Client: The target is protein disulfide-isomerase from Eimeriidae, possibly just one domain of it: MKIPAPPAPVAVSQPAPTTNDGPVKVVVGDTFKSQVLDSGKDVLLLVYAPWCGHCKKLEPTYEEFAKLVAESKSANEALVVAKMDGSANRLPDEKYKVTGFPTVWFFKKGSDTPIEFMGERTANGLASFVQQHSSVSGRLFSP

The starting minibinder is: SKEEEREFFREIIFMFYQLAELSGNTEPLKEFEELYEKRDKKGSEKLLKKYLKKQDYDAELFMKTHREFLRRILRAEAQ

The two are predicted to dock like this:
């Protein structure tokens, strides 16, 4: 191809946020290991891109789910709900390379291998998925 | 200017490669090759926006974000 090759793939991170108090925690490349892999909890991670129309459509549902988690003591103690801009952060391990946006990954506590959410994009669909894969045995959400 | 043209093509080349990676489709790169050889800025931008819209991507924000991403990549390589 006569077009110059792109730069070599390297790990790239946005600056970490100075505050991270919302129901959806912001993850960047530099904090992925600590906030996701070594968090001490299960983690639901939305990998999104700000320019992606499907991501914009999912955003209110994801926020709704995160609020349900924050309001439930059982869920809040067991699960971190997080998001990362996949177009502005590049992780070094190939298994975390996404081929589309949005991608929703569940990381069970202590695992470095995500389970991809393929269910209905509703708060109930996310709740069922999290409950199915949860590292804790108890009910996370009220019936 | 020549500097502006070099910067434009460096950036848009990166964007075409990112689009190919995200879509699994190399056709945009193939169509771009002829426009690059001619240094056709307007045609190149039009082609990129066409494919971005097919993917339901906001073209202006895609381009802004990838410009910033390229800067971060280049800075990281220098270290």
């Amino acid at each position: 191809m006569k077009i110059p090759a792109p730069p070599a793939p390297v790990a790239v991170s946005q600056p970490a946020p100075t505050t991270n108090d919302g129901p959806v925690k912001v993850v960047v490349g530099d904090t992925f290991k600590s906030q996701v892999l070594d968090s001490g909890k299960d983690v639901l991670l939305l990998v999104y891109a700000p320019w992606c129309g499907h991501c914009k459509k999912l955003e209110p549902t994801y926020e709704e789910f995160a609020k349900l988690v924050a309001e439930s003591k059982s869920a809040n103690e067991a699960l971190v709900v997080a998001k990362m801009d996949g177009s502005a952060n590049r992780l070094p391990d190939e298994k975390y390379k996404v081929t589309g946006f949005p991608t929703v990954w569940f990381f069970k506590k202590g695992s470095d291998t995500p389970i991809e959410f393929m269910g209905e994009r509703t708060a109930n669909g996310l709740a069922s998925f999290v409950q199915q894969h949860s590292s804790v045995s108890g009910r996370l959400f009220s019936p | 200017s020549k500097e502006e043209e070099r910067e434009f093509f460096r950036e848009i080349i990166f964007m075409f490669y990112q689009l190919a990676e995200l879509s699994g489709n190399t056709e945009p790169l193939k169509e771009f090759e002829e426009l690059y050889e001619k240094r056709d800025k307007k045609g190149s931008e039009k082609l990129l926006k066409k494919y971005l819209k097919k993917q339901d991507y906001d073209a202006e924000l895609f381009m802004k974000t990838h410009r910033e991403f390229l800067r971060r990549i280049l800075r990281a390589e220098a270290q």

Consultant: Every structure and effect on binding here is a computational prediction, not a measurement.

Client: What is the predicted impact of Glu37Gln on binding strength?

Consultant: It is essentially unaffected. Glu37, in the binder's second helix, has no lasting contact with the target. Glutamine touches the target's Met1 and hydrogen bonds to its backbone, but a chain end is often mobile, which may make that bond worth little. The starting design remains the parent.

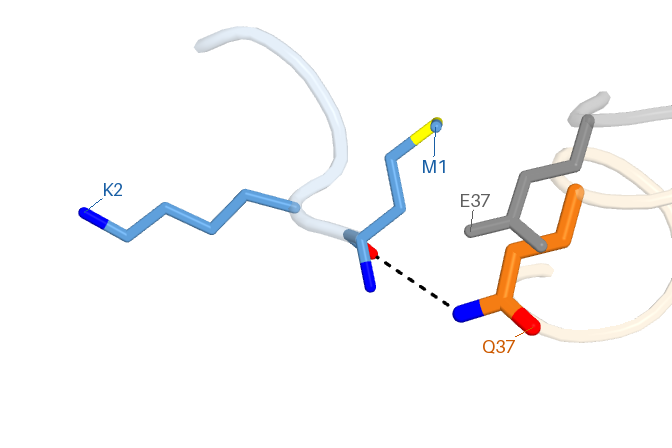
Glu37Gln beside the target's Met1 and Lys2, with the old side chain gray, the new one orange and target residues blue. In every panel, a dashed line is a polar contact in that particular model; the description keeps to bonds found in a majority of the models.

Client: Is the Glu21Met/Phe62Glu mutant expected to bind more strongly than the parent, or more weakly?

Consultant: Far more weakly. In the parent, Glu21 in the first helix forms a salt bridge with the target's Lys97, and Phe62 in the fourth lies against the target's Trp51. The mutant cannot be placed reliably on the target. Losing a charge pair or putting a charge beside an aromatic ring could each hurt, and this mutant cannot separate them.

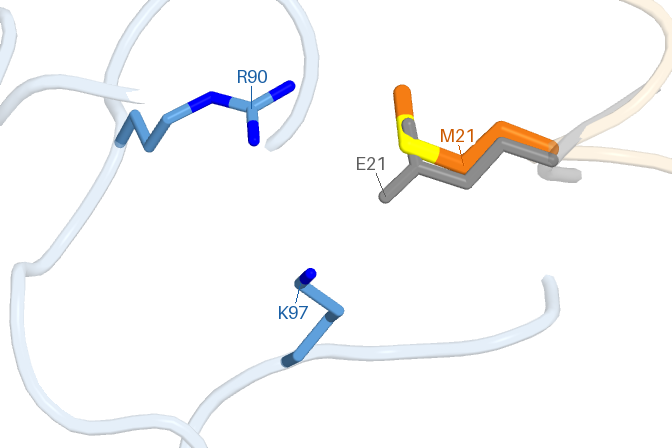
Glu21Met, overlaid on the parent's pose, near the target's Arg90 and Lys97.

Client: With Thr65Tyr, does the modelled binder become less sticky toward the target?

Consultant: Yes, less sticky. Thr65, in the fourth helix, rests against the target's Trp51. Tyrosine keeps that contact, reaches the target's Ser87 and Ala88, and hydrogen bonds to the Ala88 backbone. However, the binder's Leu61 loses the target's Pro50, so the large ring may be displacing its neighbors.

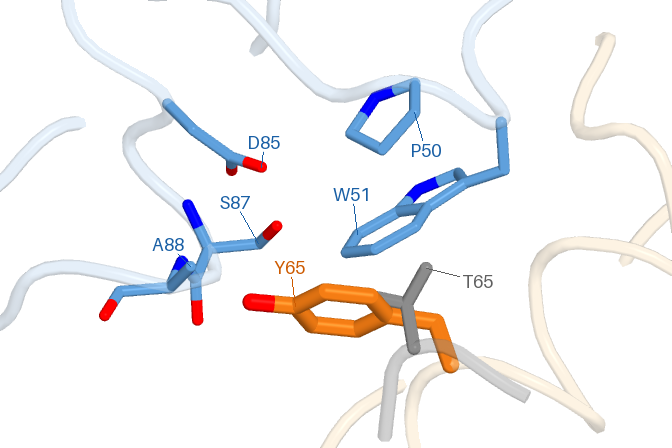
Thr65Tyr among the target's Pro50, Trp51, Asp85, Ser87 and Ala88.

Client: Is predicted binding worse or better with Gln18Arg?

Consultant: Worse. Gln18, in the first helix, only grazes the target's Arg90. Arginine brings a second positive charge close to it, and repulsion is the likely cost.

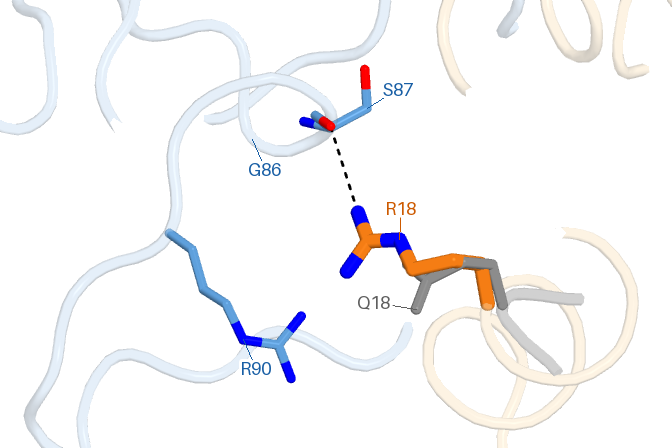
Gln18Arg near the target's Gly86, Ser87 and Arg90.

Client: What does Phe62Val do to computed binding strength?

Consultant: It falls sharply. The parent's Phe62 lies against the target's Trp51, and with valine no dependable bound arrangement emerges. Valine is hydrophobic too, so size or aromatic shape probably matters. Losing this ring could also suffice to explain the earlier Phe62Glu-containing mutant.

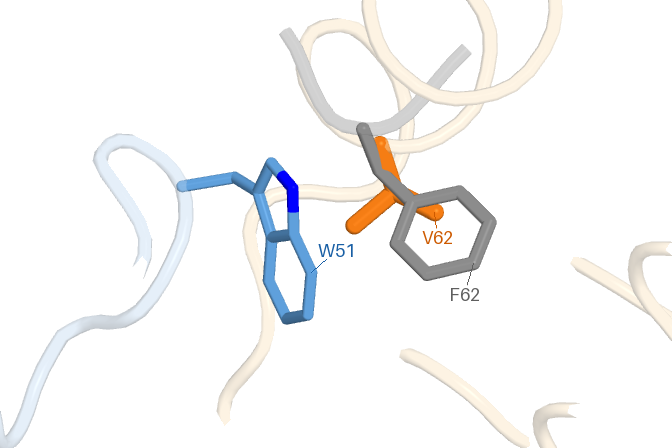
Phe62Val beside the target's Trp51.

Client: Does Asp56Glu make a stronger or a weaker predicted binder?

Consultant: Neither; it is about equivalent. This binder loop residue makes a backbone-to-backbone hydrogen bond with the target's Gly53, which survives the change. The longer glutamate adds a salt bridge to the target's Lys57, but water competes with surface charge pairs, perhaps cancelling the gain. The parent is still the starting design.

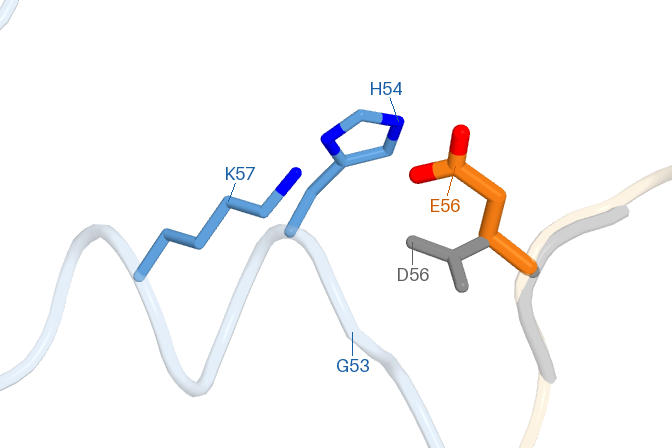
Asp56Glu near the target's Gly53, His54 and Lys57.

Client: Is the binder expected to lose stickiness with Glu77Leu?

Consultant: No, it is expected to become stickier. Glu77, near the end of the fourth helix, hydrogen bonds to the backbone of the target's Ala8. Leucine instead nestles against the target's Val10. The binder's Ala76 now meets Val10 too, and its Tyr17 gains the target's Ile3 and Ala5. A nonpolar side chain seems to suit this greasy, proline-rich stretch. This mutant becomes the parent.

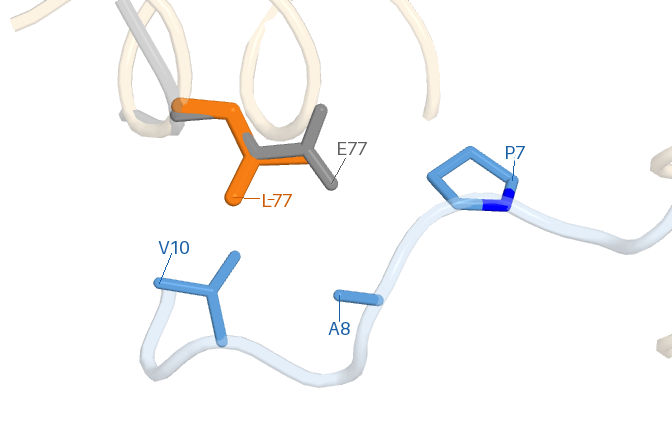
Glu77Leu beside the target's Pro7, Ala8 and Val10.

Client: Is modelled binding better or worse with Glu33Pro/Ala76Val?

Consultant: Neither; it is about unchanged. Proline in the second helix touches the target's Ile3, as Glu33 does, and valine keeps Ala76's contact with the target's Val10. The binder's Arg72 gains the target's Gln14, while its Ile13 loses Ile3. The pair is tolerated, though opposing effects could be hidden, and neither change is kept.

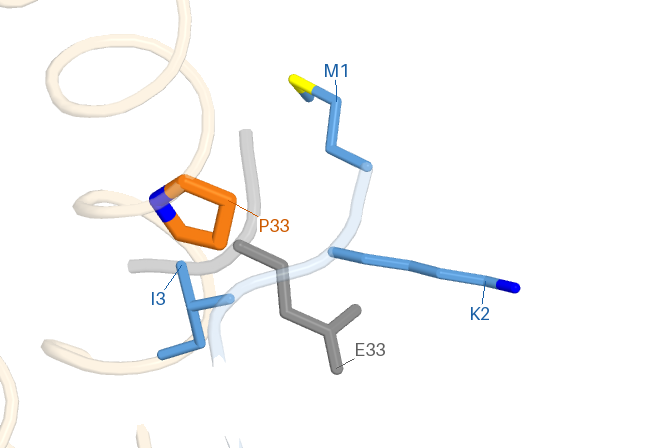
Glu33Pro near the target's Met1, Lys2 and Ile3.

Client: How does Leu70Met affect predicted binding strength?

Consultant: It decreases. Leu70, in the fourth helix, just brushes the target's Pro7, and methionine finds no stable partner on the target. The salt bridge between the binder's Asp58 and the target's Lys56 also disappears. So slight a local contact hardly explains the result; leucine may help support the binder's own fold.

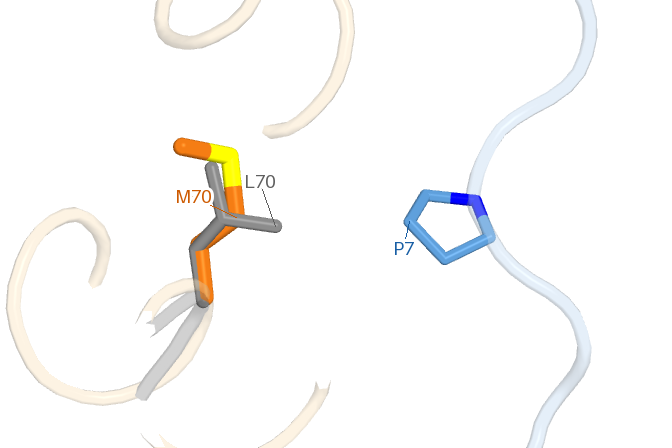
Leu70Met near the target's Pro7.

Client: Which better describes Tyr17Arg in the predictions: stronger than the parent, or weaker?

Consultant: Neither; it is roughly level. Tyr17, in the first helix, lies along the target's Ile3, Ala5 and Pro6 and hydrogen bonds to the Pro4 backbone. Arginine keeps the Pro6 contact and bonds to the backbones of both Ile3 and Pro4, apparently making up for the lost packing. The parent keeps tyrosine.

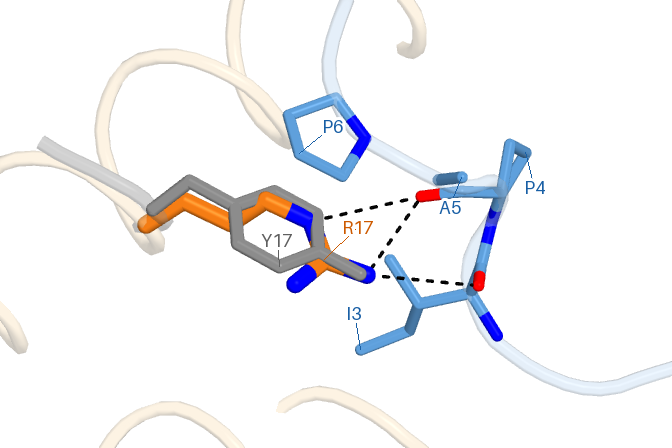
Tyr17Arg along the target's Ile3, Pro4, Ala5 and Pro6.

Client: Does Leu22Gly/Thr65Ile make the modelled binder less sticky?

Consultant: Yes, much less. Leu22, in the first helix, contacts the target's Trp51 and Phe101. Glycine gives up both, making only a backbone hydrogen bond to the target's Gly100. Ile65 keeps threonine's Trp51 contact and adds the target's Pro50, while the Asp58 salt bridge is lost. An unfilled space beside the aromatic rings is a plausible cause, but the two changes cannot be disentangled.

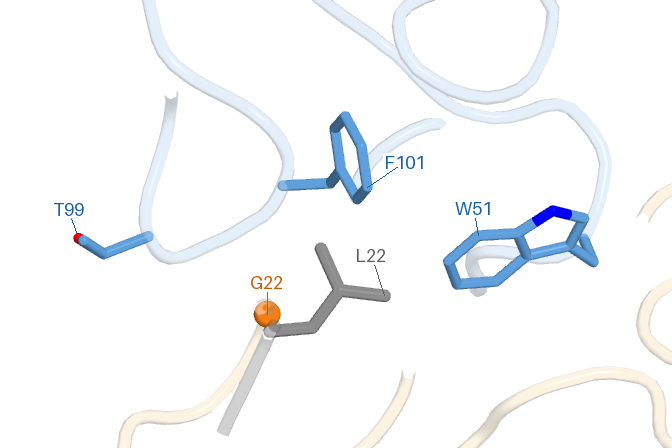
Leu22Gly near the target's Trp51, Thr99 and Phe101.

Client: Is binding predicted to be worse or better with Ala76Trp?

Consultant: Far worse. Both residues touch the target's Val10, and the binder's Tyr17 merely trades its packing against the target's Ile3 for a hydrogen bond to that backbone. These contacts don't explain so large a drop. Since valine is tolerated here in a paired change, tryptophan may simply be too bulky.

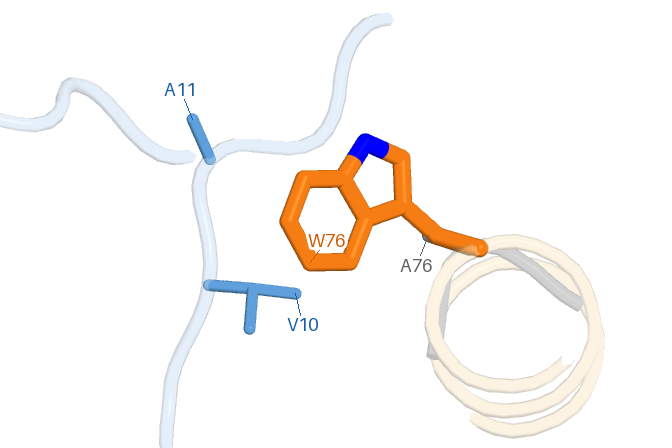
Ala76Trp beside the target's Val10 and Ala11.

Client: What is the expected impact of Ile13Thr/His66Gln?

Consultant: Predicted binding strength increases. In the first helix, Ile13 touches the target's Ile3 and Pro4, and threonine retains only Ile3. In the fourth, His66 leans on the target's Trp51, whereas glutamine hydrogen bonds to the backbone of the target's Ser87. The binder's Tyr17 also gains packing with Pro4, its Leu29 reaches Ile3, and its Thr65 hydrogen bonds to Trp51. Both regions may fit better, so neither change gets sole credit. Both pass into the new parent.

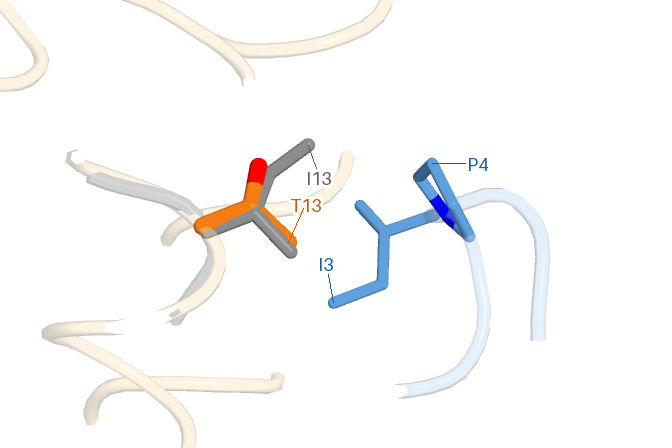
Ile13Thr near the target's Ile3 and Pro4.

Client: Is Leu22Trp a stronger or a weaker binder in the modelling?

Consultant: A stronger one. Tryptophan keeps leucine's contacts with the target's Trp51 and Phe101 and extends to its Val98, although the binder's Thr65 no longer packs against Trp51. The broad ring probably fills this hydrophobic patch more fully, consistent with the poor showing of the mutant carrying glycine here. This becomes the parent.

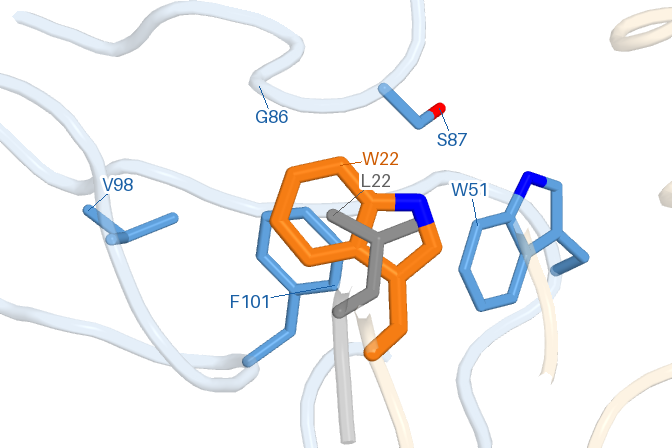
Leu22Trp among the target's Trp51, Gly86, Ser87, Val98 and Phe101.

Client: With Phe69Arg, is the binder predicted to become less sticky?

Consultant: Yes, less sticky. Phe69, in the fourth helix, sits against the target's Val12, Ala88 and Arg90. Arginine gives up that packing, hydrogen bonds to the target's Ser87 backbone and brings its charge near Arg90. The binder's Glu21 switches its salt bridge from Lys97 to Arg90, and its Trp22 loses Val98. Lost packing and repulsion probably both contribute.

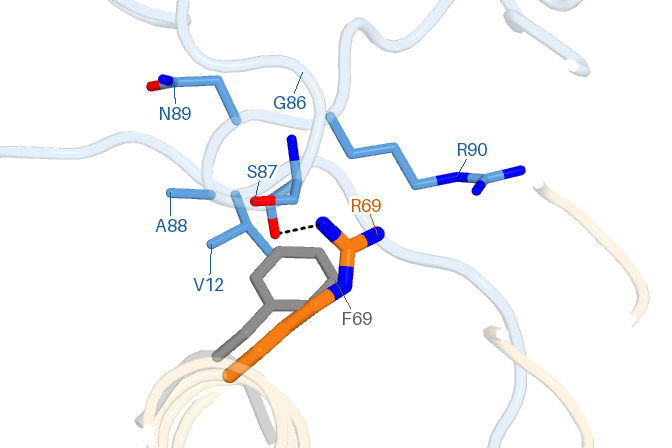
Phe69Arg near the target's Val12, Ser87, Ala88 and Arg90.

Client: Is computed binding worse or better with Phe32Pro/Leu77Phe?

Consultant: Worse. Pro32 still touches the target's Ile3, as Phe32 does, but proline can distort the second helix. Phe77 leaves leucine's partner, the target's Val10, for Pro7, Ala8 and Pro9. The binder's Phe14 loses Pro7, its Tyr17 moves its hydrogen bond from Pro4 to Ile3, and its Trp22 loses Val98. Either change could be responsible, and neither is kept.

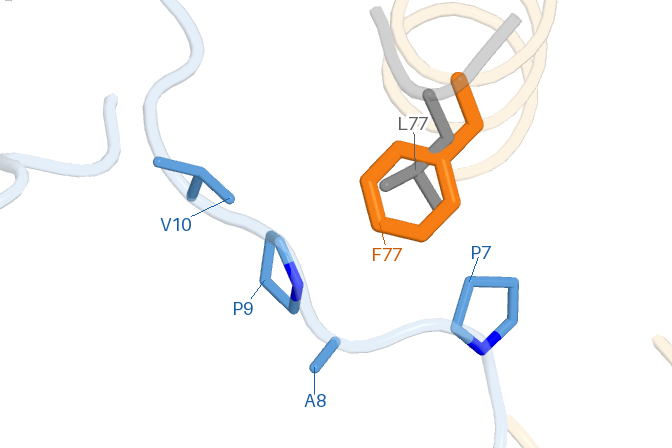
Leu77Phe along the target's Pro7, Ala8, Pro9 and Val10.

Client: Which design comes out best overall?

Consultant: The one carrying Ile13Thr/Leu22Trp/His66Gln/Glu77Leu. It is predicted to bind far better than the starting design, with a confidently modelled interface. Its sequence is: SKEEEREFFREITFMFYQLAEWSGNTEPLKEFEELYEKRDKKGSEKLLKKYLKKQDYDAELFMKTQREFLRRILRALAQ

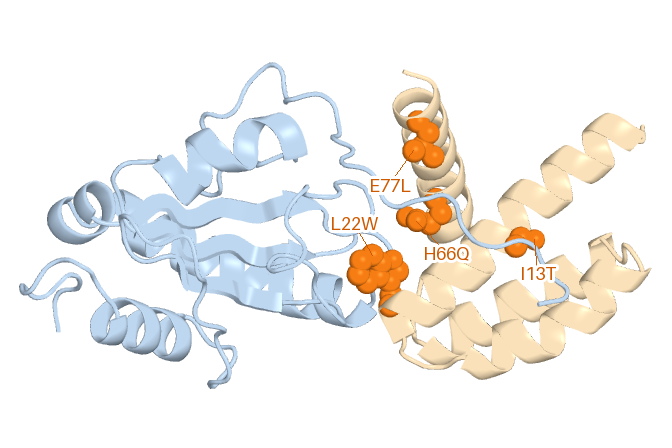
The whole final complex, with the target pale blue, the binder pale orange and side chains that differ from the start as orange spheres.

Client: What does this target want from a binder?

Consultant: The predictions favor surrounding the target's Trp51 with large hydrophobic side chains, especially the binder's Phe62 and Trp22, the latter also covering the target's Val98 and Phe101. The binder's Tyr57 and Leu61 support this patch, and its Asp56 and Asp58 make backbone hydrogen bonds to the target's Gly53 and Trp51.

Along the target's N-terminal stretch, they favor mostly nonpolar contacts: leucine at binder position 77 and a small residue at 76 against Val10, with Leu29, Phe32 and Tyr36 around Ile3. Position 17 accepts tyrosine or arginine, both able to hydrogen bond to the target's backbone. Between the patches, they favor keeping the binder's Phe69 and Leu70, with Thr13 and Gln66 supported only as a pair.

They disfavor shrinking the binder's Phe62, putting bulky rings at 65 or 76, and placing positive charge near the target's Arg90 from 18 or 69. Extra polar contacts from 37 or 56 bring no clear predicted gain.